Mutating an antibody Fv against a charged helical surface

The site on this D-isomer specific 2-hydroxyacid dehydrogenase catalytic domain-containing protein poses a problem of mixed charge. Lysines and carboxylates lie side by side on a mostly helical surface, with hydrophobic residues scattered among them. A binder must pair with one charge without crowding its neighbour, and pay for stripping water from whatever it covers. All structures and outcomes here come from computation, not from experiment.

Target sequence: MAFKALFLAHAPDADYEKHKSIIDTGKYRLLTVVVKSQDEAIKVSKSIYEKEKIDAIILCPGFTHSDVAEIFQVLKGKVSVNVARGDGPSNKISQAVIQKEFFNK

Starting Fv: VH: EVQLVESGGSVVQPGRALRLSCAASGITIKNNDFYWVRQAPGKGLEWLGYIMVFKGLEYYADSVKGRFTISRDNSKNTLYLQMNSLRIEDTAVYYCAKKLDYLSDDEDDEEVWGQGTTVTVSS VL: QSVLTQPRSVSGSPGQSVTISCTGTSSDIGGGHLVSWYQQHPGKAPKFMIYDDSKRQSGVPDRFSGSKSGNTASLIISGLQAEDEADYYCSSYTLFDGMVFGGGTQLTVL

Co-folded model of the target and the binder:
Amino acid sequence: MAFKALFLAHAPDADYEKHKSIIDTGKYRLLTVVVKSQDEAIKVSKSIYEKEKIDAIILCPGFTHSDVAEIFQVLKGKVSVNVARGDGPSNKISQAVIQKEFFNK
Amino acid sequence: EVQLVESGGSVVQPGRALRLSCAASGITIKNNDFYWVRQAPGKGLEWLGYIMVFKGLEYYADSVKGRFTISRDNSKNTLYLQMNSLRIEDTAVYYCAKKLDYLSDDEDDEEVWGQGTTVTVSS
Amino acid sequence: QSVLTQPRSVSGSPGQSVTISCTGTSSDIGGGHLVSWYQQHPGKAPKFMIYDDSKRQSGVPDRFSGSKSGNTASLIISGLQAEDEADYYCSSYTLFDGMVFGGGTQLTVL
Repeated sequence: MAFKALFLAHAPDADYEKHKSIIDTGKYRLLTVVVKSQDEAIKVSKSIYEKEKIDAIILCPGFTHSDVAEIFQVLKGKVSVNVARGDGPSNKISQAVIQKEFFNK
Repeated sequence: EVQLVESGGSVVQPGRALRLSCAASGITIKNNDFYWVRQAPGKGLEWLGYIMVFKGLEYYADSVKGRFTISRDNSKNTLYLQMNSLRIEDTAVYYCAKKLDYLSDDEDDEEVWGQGTTVTVSS
Repeated sequence: QSVLTQPRSVSGSPGQSVTISCTGTSSDIGGGHLVSWYQQHPGKAPKFMIYDDSKRQSGVPDRFSGSKSGNTASLIISGLQAEDEADYYCSSYTLFDGMVFGGGTQLTVL
């Protein structure tokens, strides 16, 4: 049996039907899906659990506390829900690119 | 006893709209996930769309996306399928189903289907 | 897009066992996607029988069982009875196409 994880990220131009990947070593199955919104994140999370009984979700730092809570609630404690930490010393590097590329600033 | 009863199927011309109803008893629409499936005469089953309890989030099959809308009225304990811009290929028996809660520990939970309602689209 | 292939028909005698196959690809069934099975008698609505590959819904006789190996899921009906004569459909969720049904298998009992 493999450990199965879903990584979710946001992008404003995402299409979760196209922007996905699977890396499977045999013991670790990592699904990655890029979503456009929190509603899509909820849909994808629940659907992939029902499809494959995933063990864990890893969320990119852009998910808010409220977003994390909704994903945890919809999965009823059956899936470990984790958030990648954004670290203050280097966060300005990625935020500058995000502001430019996602928000045209 | 959980029962779903579809209604509203009729004979309509192409391009028209029709709304199907799915009345639930023994369960509440508010607390359960539901989906619609159709079966064209002599054909297999085709999933159409799904509505989640959580935030009322919706999925649709590509074949009906933009034309069909699932909604619910919790006060009437009724699910709806609004079908717009009907085509001859939409001719089918339409079923609603209460989805099994795969996240529930209730061993008595079950998926239940209605008896179906027939839609015929012809000129 | 996922296509689930079932044999068009199978047959068996009362008391014997039959197996109905549902074949997908390494990207769906072979990739671990869970399979459900439905029974449909003529003129009737489909009845949900098996889910998560092998779990029986409440009220389904234990002579119905499900399994999965490689790219193929199987419904096994033992102790075949006349009322088992029906169409049988497999299904699987795909994230991207919602739910997909196989083409159906007509089971004939002598």

Numbering runs sequentially along each chain and follows no antibody scheme. Binder residues carry VH or VL, and unprefixed residues belong to the target. Each variant is made from, and compared with, the best design so far, called the template.

In the starting model, VH CDR-H2 lies against D39, I42, K43, E70 and V74, while CDR-H3 reaches Y49, E50, L75, K76 and K78. VL meets the stretch from K51 to K53 through CDR-L1, and Y16, E17, K20 and I48 through CDR-L3.

1. VL G30R ranks about level with the starting design, which remains the template. Neither the glycine nor the arginine at this CDR-L1 position holds a lasting contact with the target, so the added charge has no evident partner.

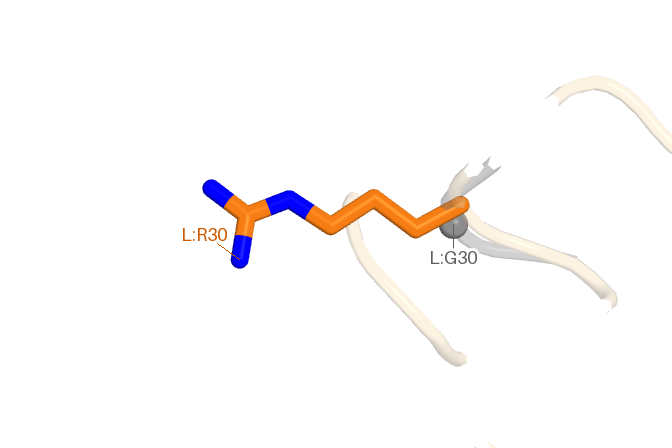
VL G30R, with no target residue near enough to draw; close-ups show the old side chain in gray, the new one in orange and target residues in blue. Dashes in these pictures mark polar contacts in a single prediction; only those that persist from model to model count as bonds in the text.

2. VH F54K ranks worse and is dropped. The CDR-H2 phenylalanine rests on I42, E70 and V74, whereas the lysine finds no stable partner, even with an acid in that patch. VH L57 also loses I42. The patch probably needs nonpolar cover more than it needs a countercharge.

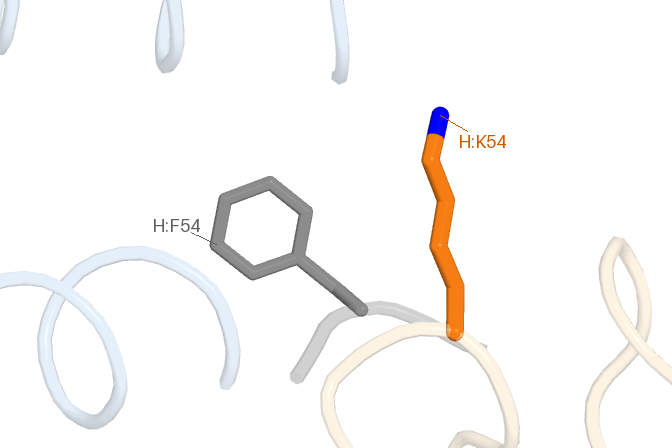
VH F54K, with the old binder laid onto the new pose and no target residue close enough to show.

3. With VH M52N and VL L34H/F96K, predicted affinity decreases, and the template is unchanged. VH N52 only grazes K46, where methionine had packed. VL H34 lies against E50, replacing the leucine's contacts with K51 and K53. VL K96 makes a backbone hydrogen bond to E17 but gives up the ring's packing against Y16, E17 and K20. The pose shifts as well, and VH F54 leaves I42 and E70. Lost nonpolar contact is a plausible cause, though no single mutation can be blamed.

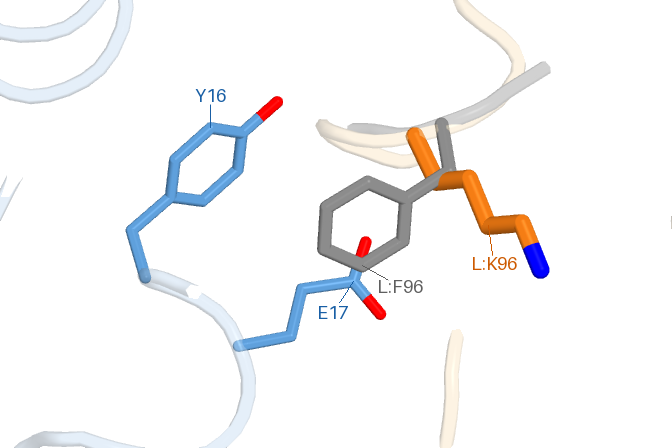
VL F96K near Y16 and E17, with the old binder laid onto the new pose.

4. VH V53A with VL G32K/L34V is superior by the score and becomes the template. VH position 53, in CDR-H2, has no persistent target contact with either side chain. In CDR-L1, VL K32 skims R29, K51 and E52, little more than the glycine did. VL V34 still leans on K51 but lacks the leucine's backbone hydrogen bond to it and its contact with K53. These contacts do not explain the gain.

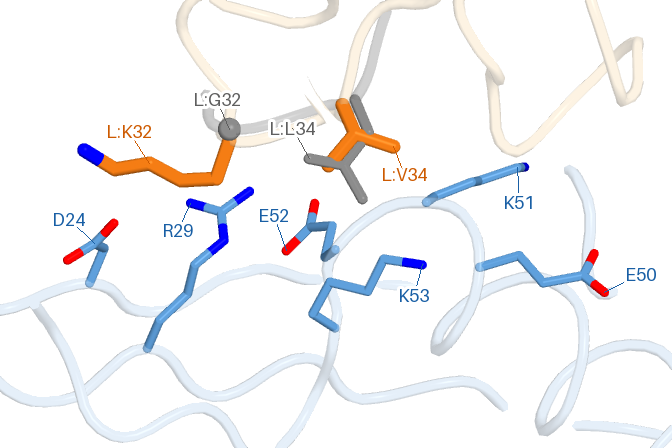
VL L34V and G32K with D24, R29, E50, K51, E52 and K53.

5. VH L103K/D105G with VL D52E is far less likely to bind, by the model, and is discarded. In CDR-H3, VH L103 had nestled among Y49, L75, K76 and K78, and VH D105 had formed a salt bridge with K78; neither replacement stays in touch with the target. VL E52, in CDR-L2, preserves the bridge to K53. Putting a lysine into a hydrophobic spot flanked by lysines, while removing a nearby acid, is the likely trouble, but the mutations are not separated here.

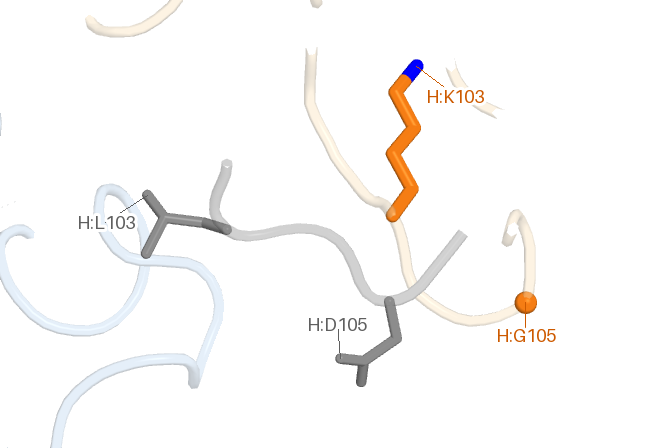
VH L103K and D105G, with the old binder laid onto the new pose and no target residue within drawing range.

6. VL M99I leaves predicted affinity essentially unchanged, so the methionine stays. This CDR-L3 position does not engage the target with either residue, and the model seems indifferent to the exchange of one hydrophobe for another.

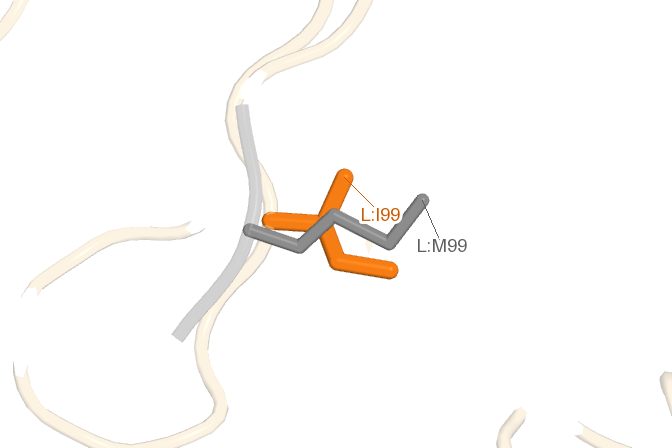
VL M99I, with no target residue near enough to draw.

7. VH L103Y is inferior by the score and is set aside. Tyrosine reaches the same Y49, L75, K76 and K78 as leucine, while VL V34 slips off K51. The contacts alone say little about the decline. A rigid ring may fit less well than a branched aliphatic chain, or its hydroxyl may be costly to bury.

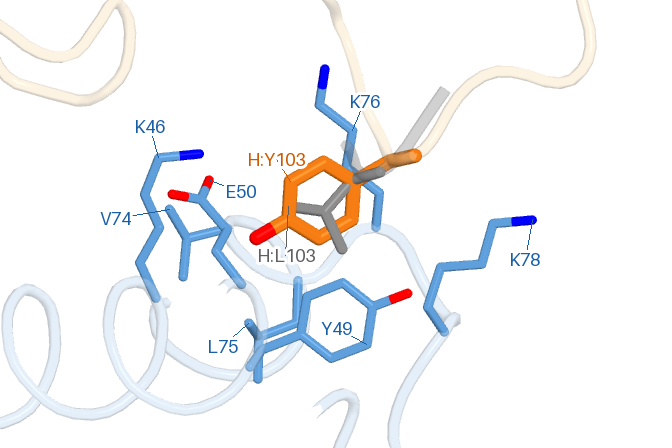
VH L103Y among K46, Y49, E50, V74, L75, K76 and K78.

8. The combination of VH L57T/Y59G and VL F96M ranks worse and is not kept. In CDR-H2, VH T57 merely brushes D39, where leucine covered D39, I42 and K43; VH position 59 has no firm contact before or after. VL M96 retains E17 but loses K20. VH F54 also comes away from I42 and E70, and VH E58 loses its backbone hydrogen bond to K43. New contacts from VH Y50 and VL L95 apparently cannot offset this general loosening.

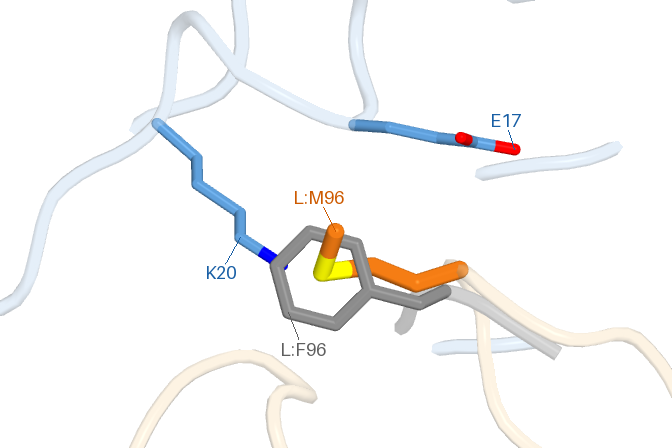
VL F96M beside E17 and K20.

9. For VH L103F, predicted affinity decreases, and leucine is retained. The phenyl ring keeps all the leucine's partners and adds K46 and E50, so touching more residues does not ensure a better fit. Since phenylalanine and tyrosine both lose ground, the tyrosine hydroxyl is unlikely to be the whole explanation. Ring shape or bulk is the simpler inference.

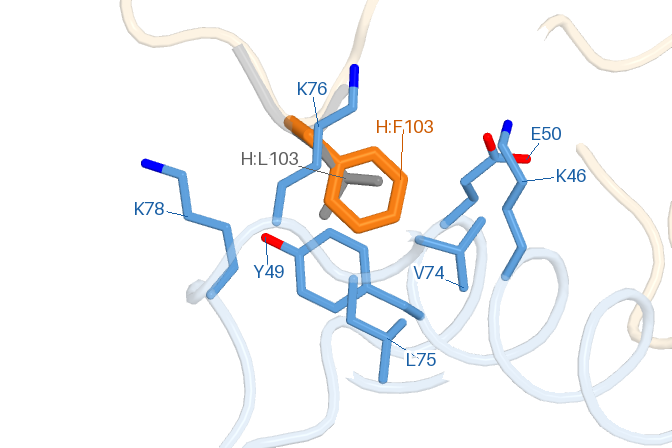
VH L103F among K46, Y49, E50, V74, L75, K76 and K78.

10. The reversion VL V34L ranks about the same, and the template keeps valine. Leucine restores the backbone hydrogen bond to K51 and extends the packing to E52 and K53, with no clear benefit. This suggests that the gain in variant 4 owes more to VH V53A, VL G32K or both than to the valine.

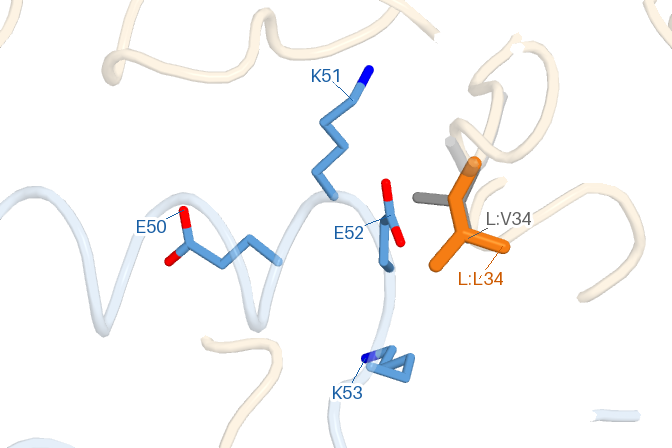
VL V34L next to E50, K51, E52 and K53.

11. VH Y59F is about as likely to bind as the template, by the model, and is not adopted. The tyrosine has no consistent partner in this template, while phenylalanine settles against K43. Neither the hydroxyl nor the new contact seems to matter much here.

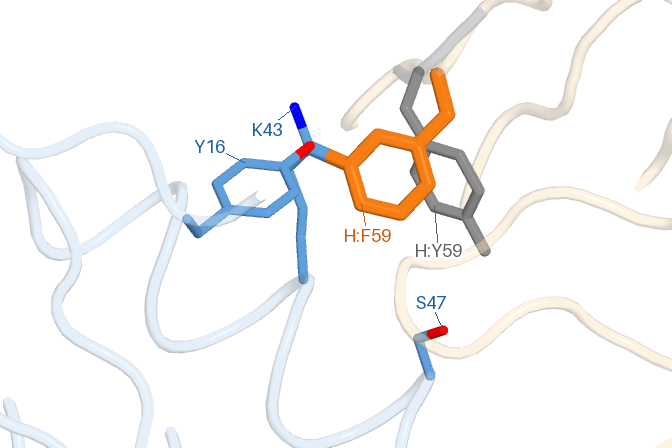
VH Y59F with Y16, K43 and S47.

12. With VH D105N the ranking hardly moves, so aspartate stays. Its salt bridge with K78 becomes a neutral hydrogen bond, which apparently serves as well. Loss of this charge alone is therefore unlikely to explain variant 5, although the glycine there also removes the hydrogen bonding.

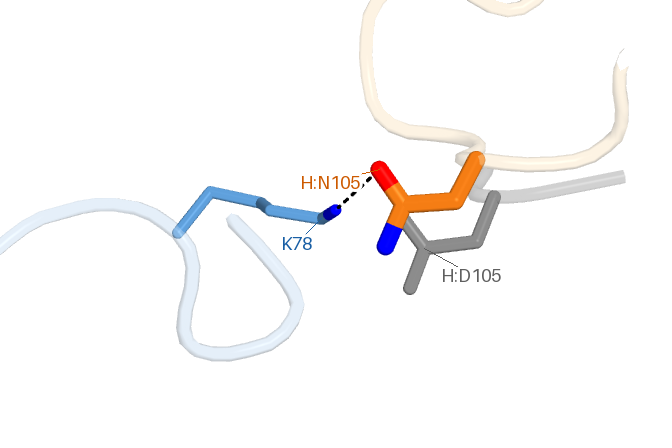
VH D105N beside K78.

13. VH D33Y/K55E/E58Y ranks far worse and is rejected. The model cannot place this variant reliably, so there are no new contacts to read. In the template, VH D33 of CDR-H1 pairs with K46 while sitting near E50, VH K55 bridges D39 and E70, and VH E58 has a backbone hydrogen bond to K43. The mutations remove those salt bridges and would set a glutamate against two acids. That could well undo the interface, but the share of each is unknown.

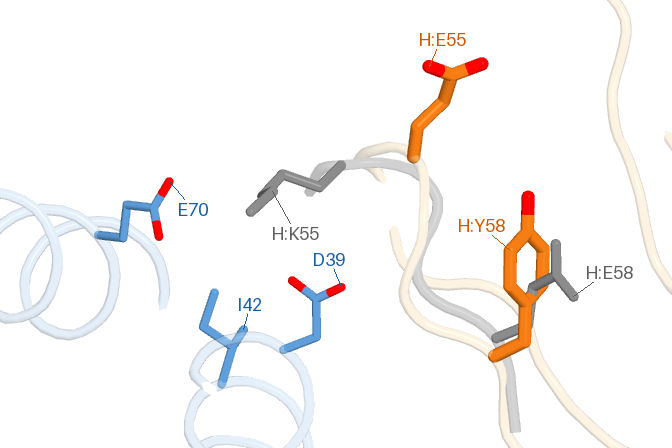
VH K55E and E58Y with D39, I42 and E70, the variant laid onto the earlier design's pose.

14. VL T94R makes no appreciable difference to predicted affinity and is left out. The CDR-L3 threonine only brushes K51, and arginine does the same with S47 and K51, forming no salt bridge. VH L103 picks up K46, without evident benefit.

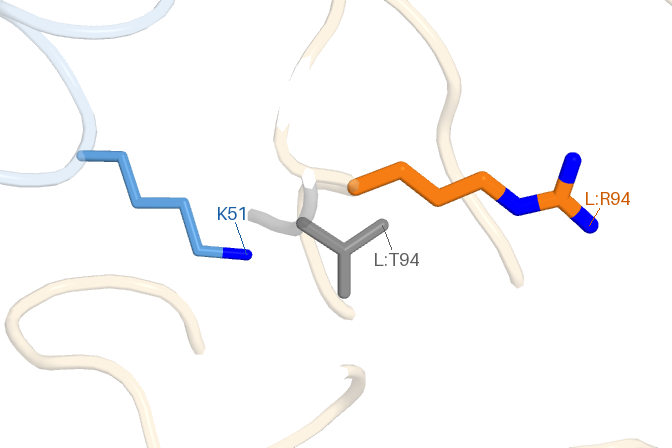
VL T94R near K51.

15. VL Y93L ranks better and is carried forward as the template. The CDR-L3 tyrosine had only glancing contact with E50 and K51; leucine sits against E50 and makes a backbone hydrogen bond to K51. The smaller side chain probably lets the loop seat more closely. The gain comes even though VL K32 now lies near the like charge of R29.

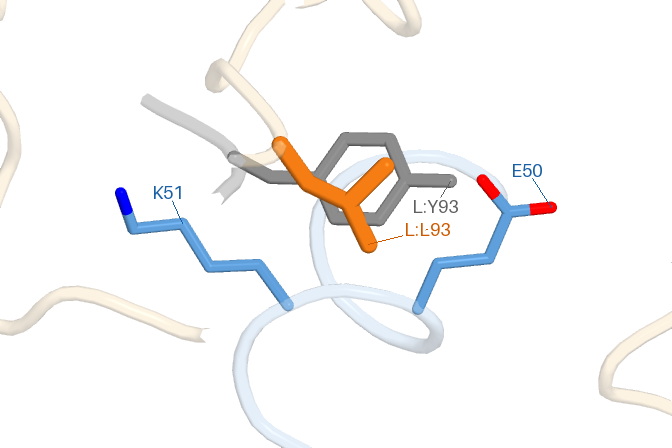
VL Y93L with E50 and K51.

16. VH F54I/L103F with VL G30A is less likely to bind, by the model, and the template stands. VH I54 keeps I42 and V74 but no longer reaches E70 or Q73. VH F103 again adds K46, and VL A30 gains a backbone hydrogen bond to R29. Because VH L103F already ranks worse on its own, this result cannot tell us whether isoleucine is tolerated at VH position 54.

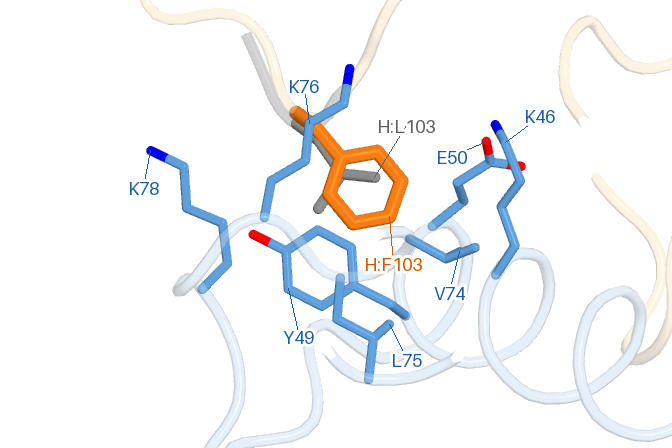
VH L103F surrounded by K46, Y49, E50, V74, L75, K76 and K78.

17. Predicted affinity increases with VL D97G, which becomes the template. The CDR-L3 aspartate had packed against S47 and made a backbone hydrogen bond to it, but its carboxylate lay close to E50. Glycine scarcely reaches S47 and removes that like-charge pairing, a plausible source of the gain, though backbone freedom may also help. Other contacts rearrange: VL S27 gains a backbone hydrogen bond to K51 as VL D28 loses its salt bridge there. VL H33 meets K53 and VH Y59 meets E17, while VH M52 leaves K46 and VH F54 leaves Q73.

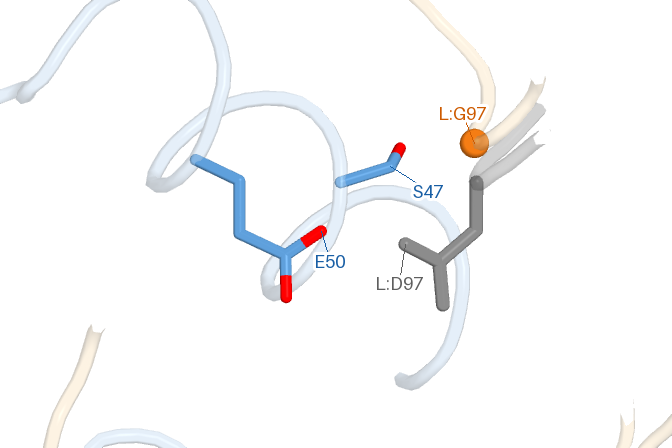
VL D97G with S47 and E50.

18. VL L95M is on a par with the template by the score, and leucine stays. Methionine preserves this CDR-L3 position's packing against K20 and I48 and its backbone hydrogen bond to S47, but loses K51. VL K32 comes against K51 and E52, and nearer R29, while VL H33 loses its packing with K53. Either aliphatic side chain appears adequate.

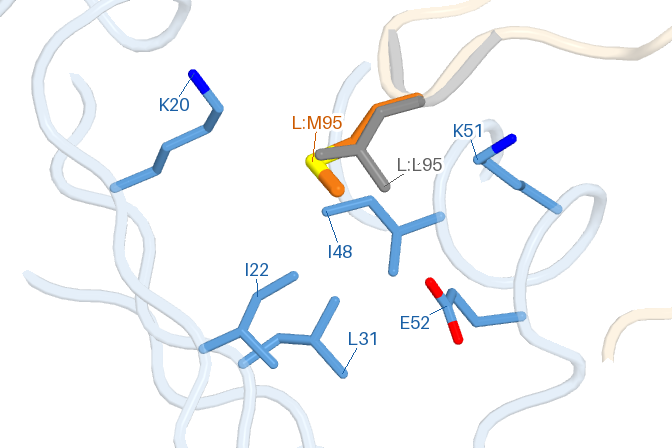
VL L95M among K20, I22, L31, I48, K51 and E52.

The best design overall is variant 17, which carries VH V53A and VL G32K/L34V/Y93L/D97G. It ranks far better than the start, and its interface is predicted with confidence.

Final Fv: VH: EVQLVESGGSVVQPGRALRLSCAASGITIKNNDFYWVRQAPGKGLEWLGYIMAFKGLEYYADSVKGRFTISRDNSKNTLYLQMNSLRIEDTAVYYCAKKLDYLSDDEDDEEVWGQGTTVTVSS VL: QSVLTQPRSVSGSPGQSVTISCTGTSSDIGGKHVVSWYQQHPGKAPKFMIYDDSKRQSGVPDRFSGSKSGNTASLIISGLQAEDEADYYCSSLTLFGGMVFGGGTQLTVL

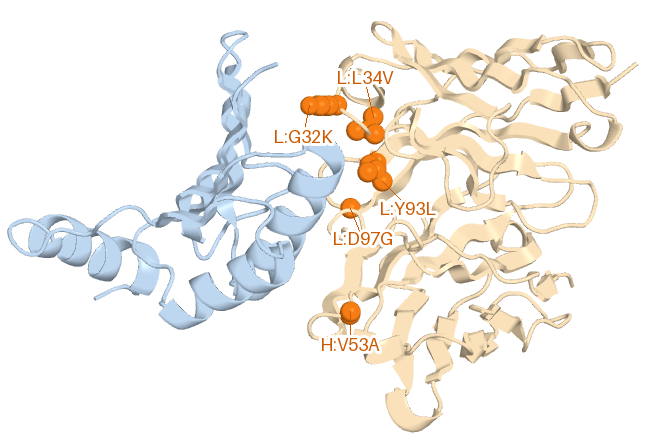
The whole final complex, with the target in pale blue, the binder in pale orange and side chains that differ from the start as orange spheres.

For this target, the predictions favor well-fitted hydrophobic side chains surrounded by matched charges. VH position 103 does best with leucine among Y49, L75, K76 and K78, and either aromatic tried there ranks worse. VH position 54 prefers phenylalanine to lysine over I42, E70 and V74. VH L57, across D39, I42 and K43, and VL F96, beside Y16, E17 and K20, also look worth keeping, though they are only mutated in combinations. VL position 95 accepts leucine or methionine against I48.

The final model pairs VH D33 with K46, VH K55 with D39, VH K99 with E50, VH D101 with K76, VH D105 with K78 and VL D52 with K53. These are sensible pairs to preserve, but their individual worth is mostly untested, and a neutral amide suffices at VH position 105. Near E50, the predictions favor leucine over tyrosine at VL position 93 and glycine over aspartate at VL position 97, although VH D33 persists near that same glutamate. They argue against trading hydrophobic contacts for lysine or disrupting several salt bridges at once, and they show no reward for adding arginine where it has no partner.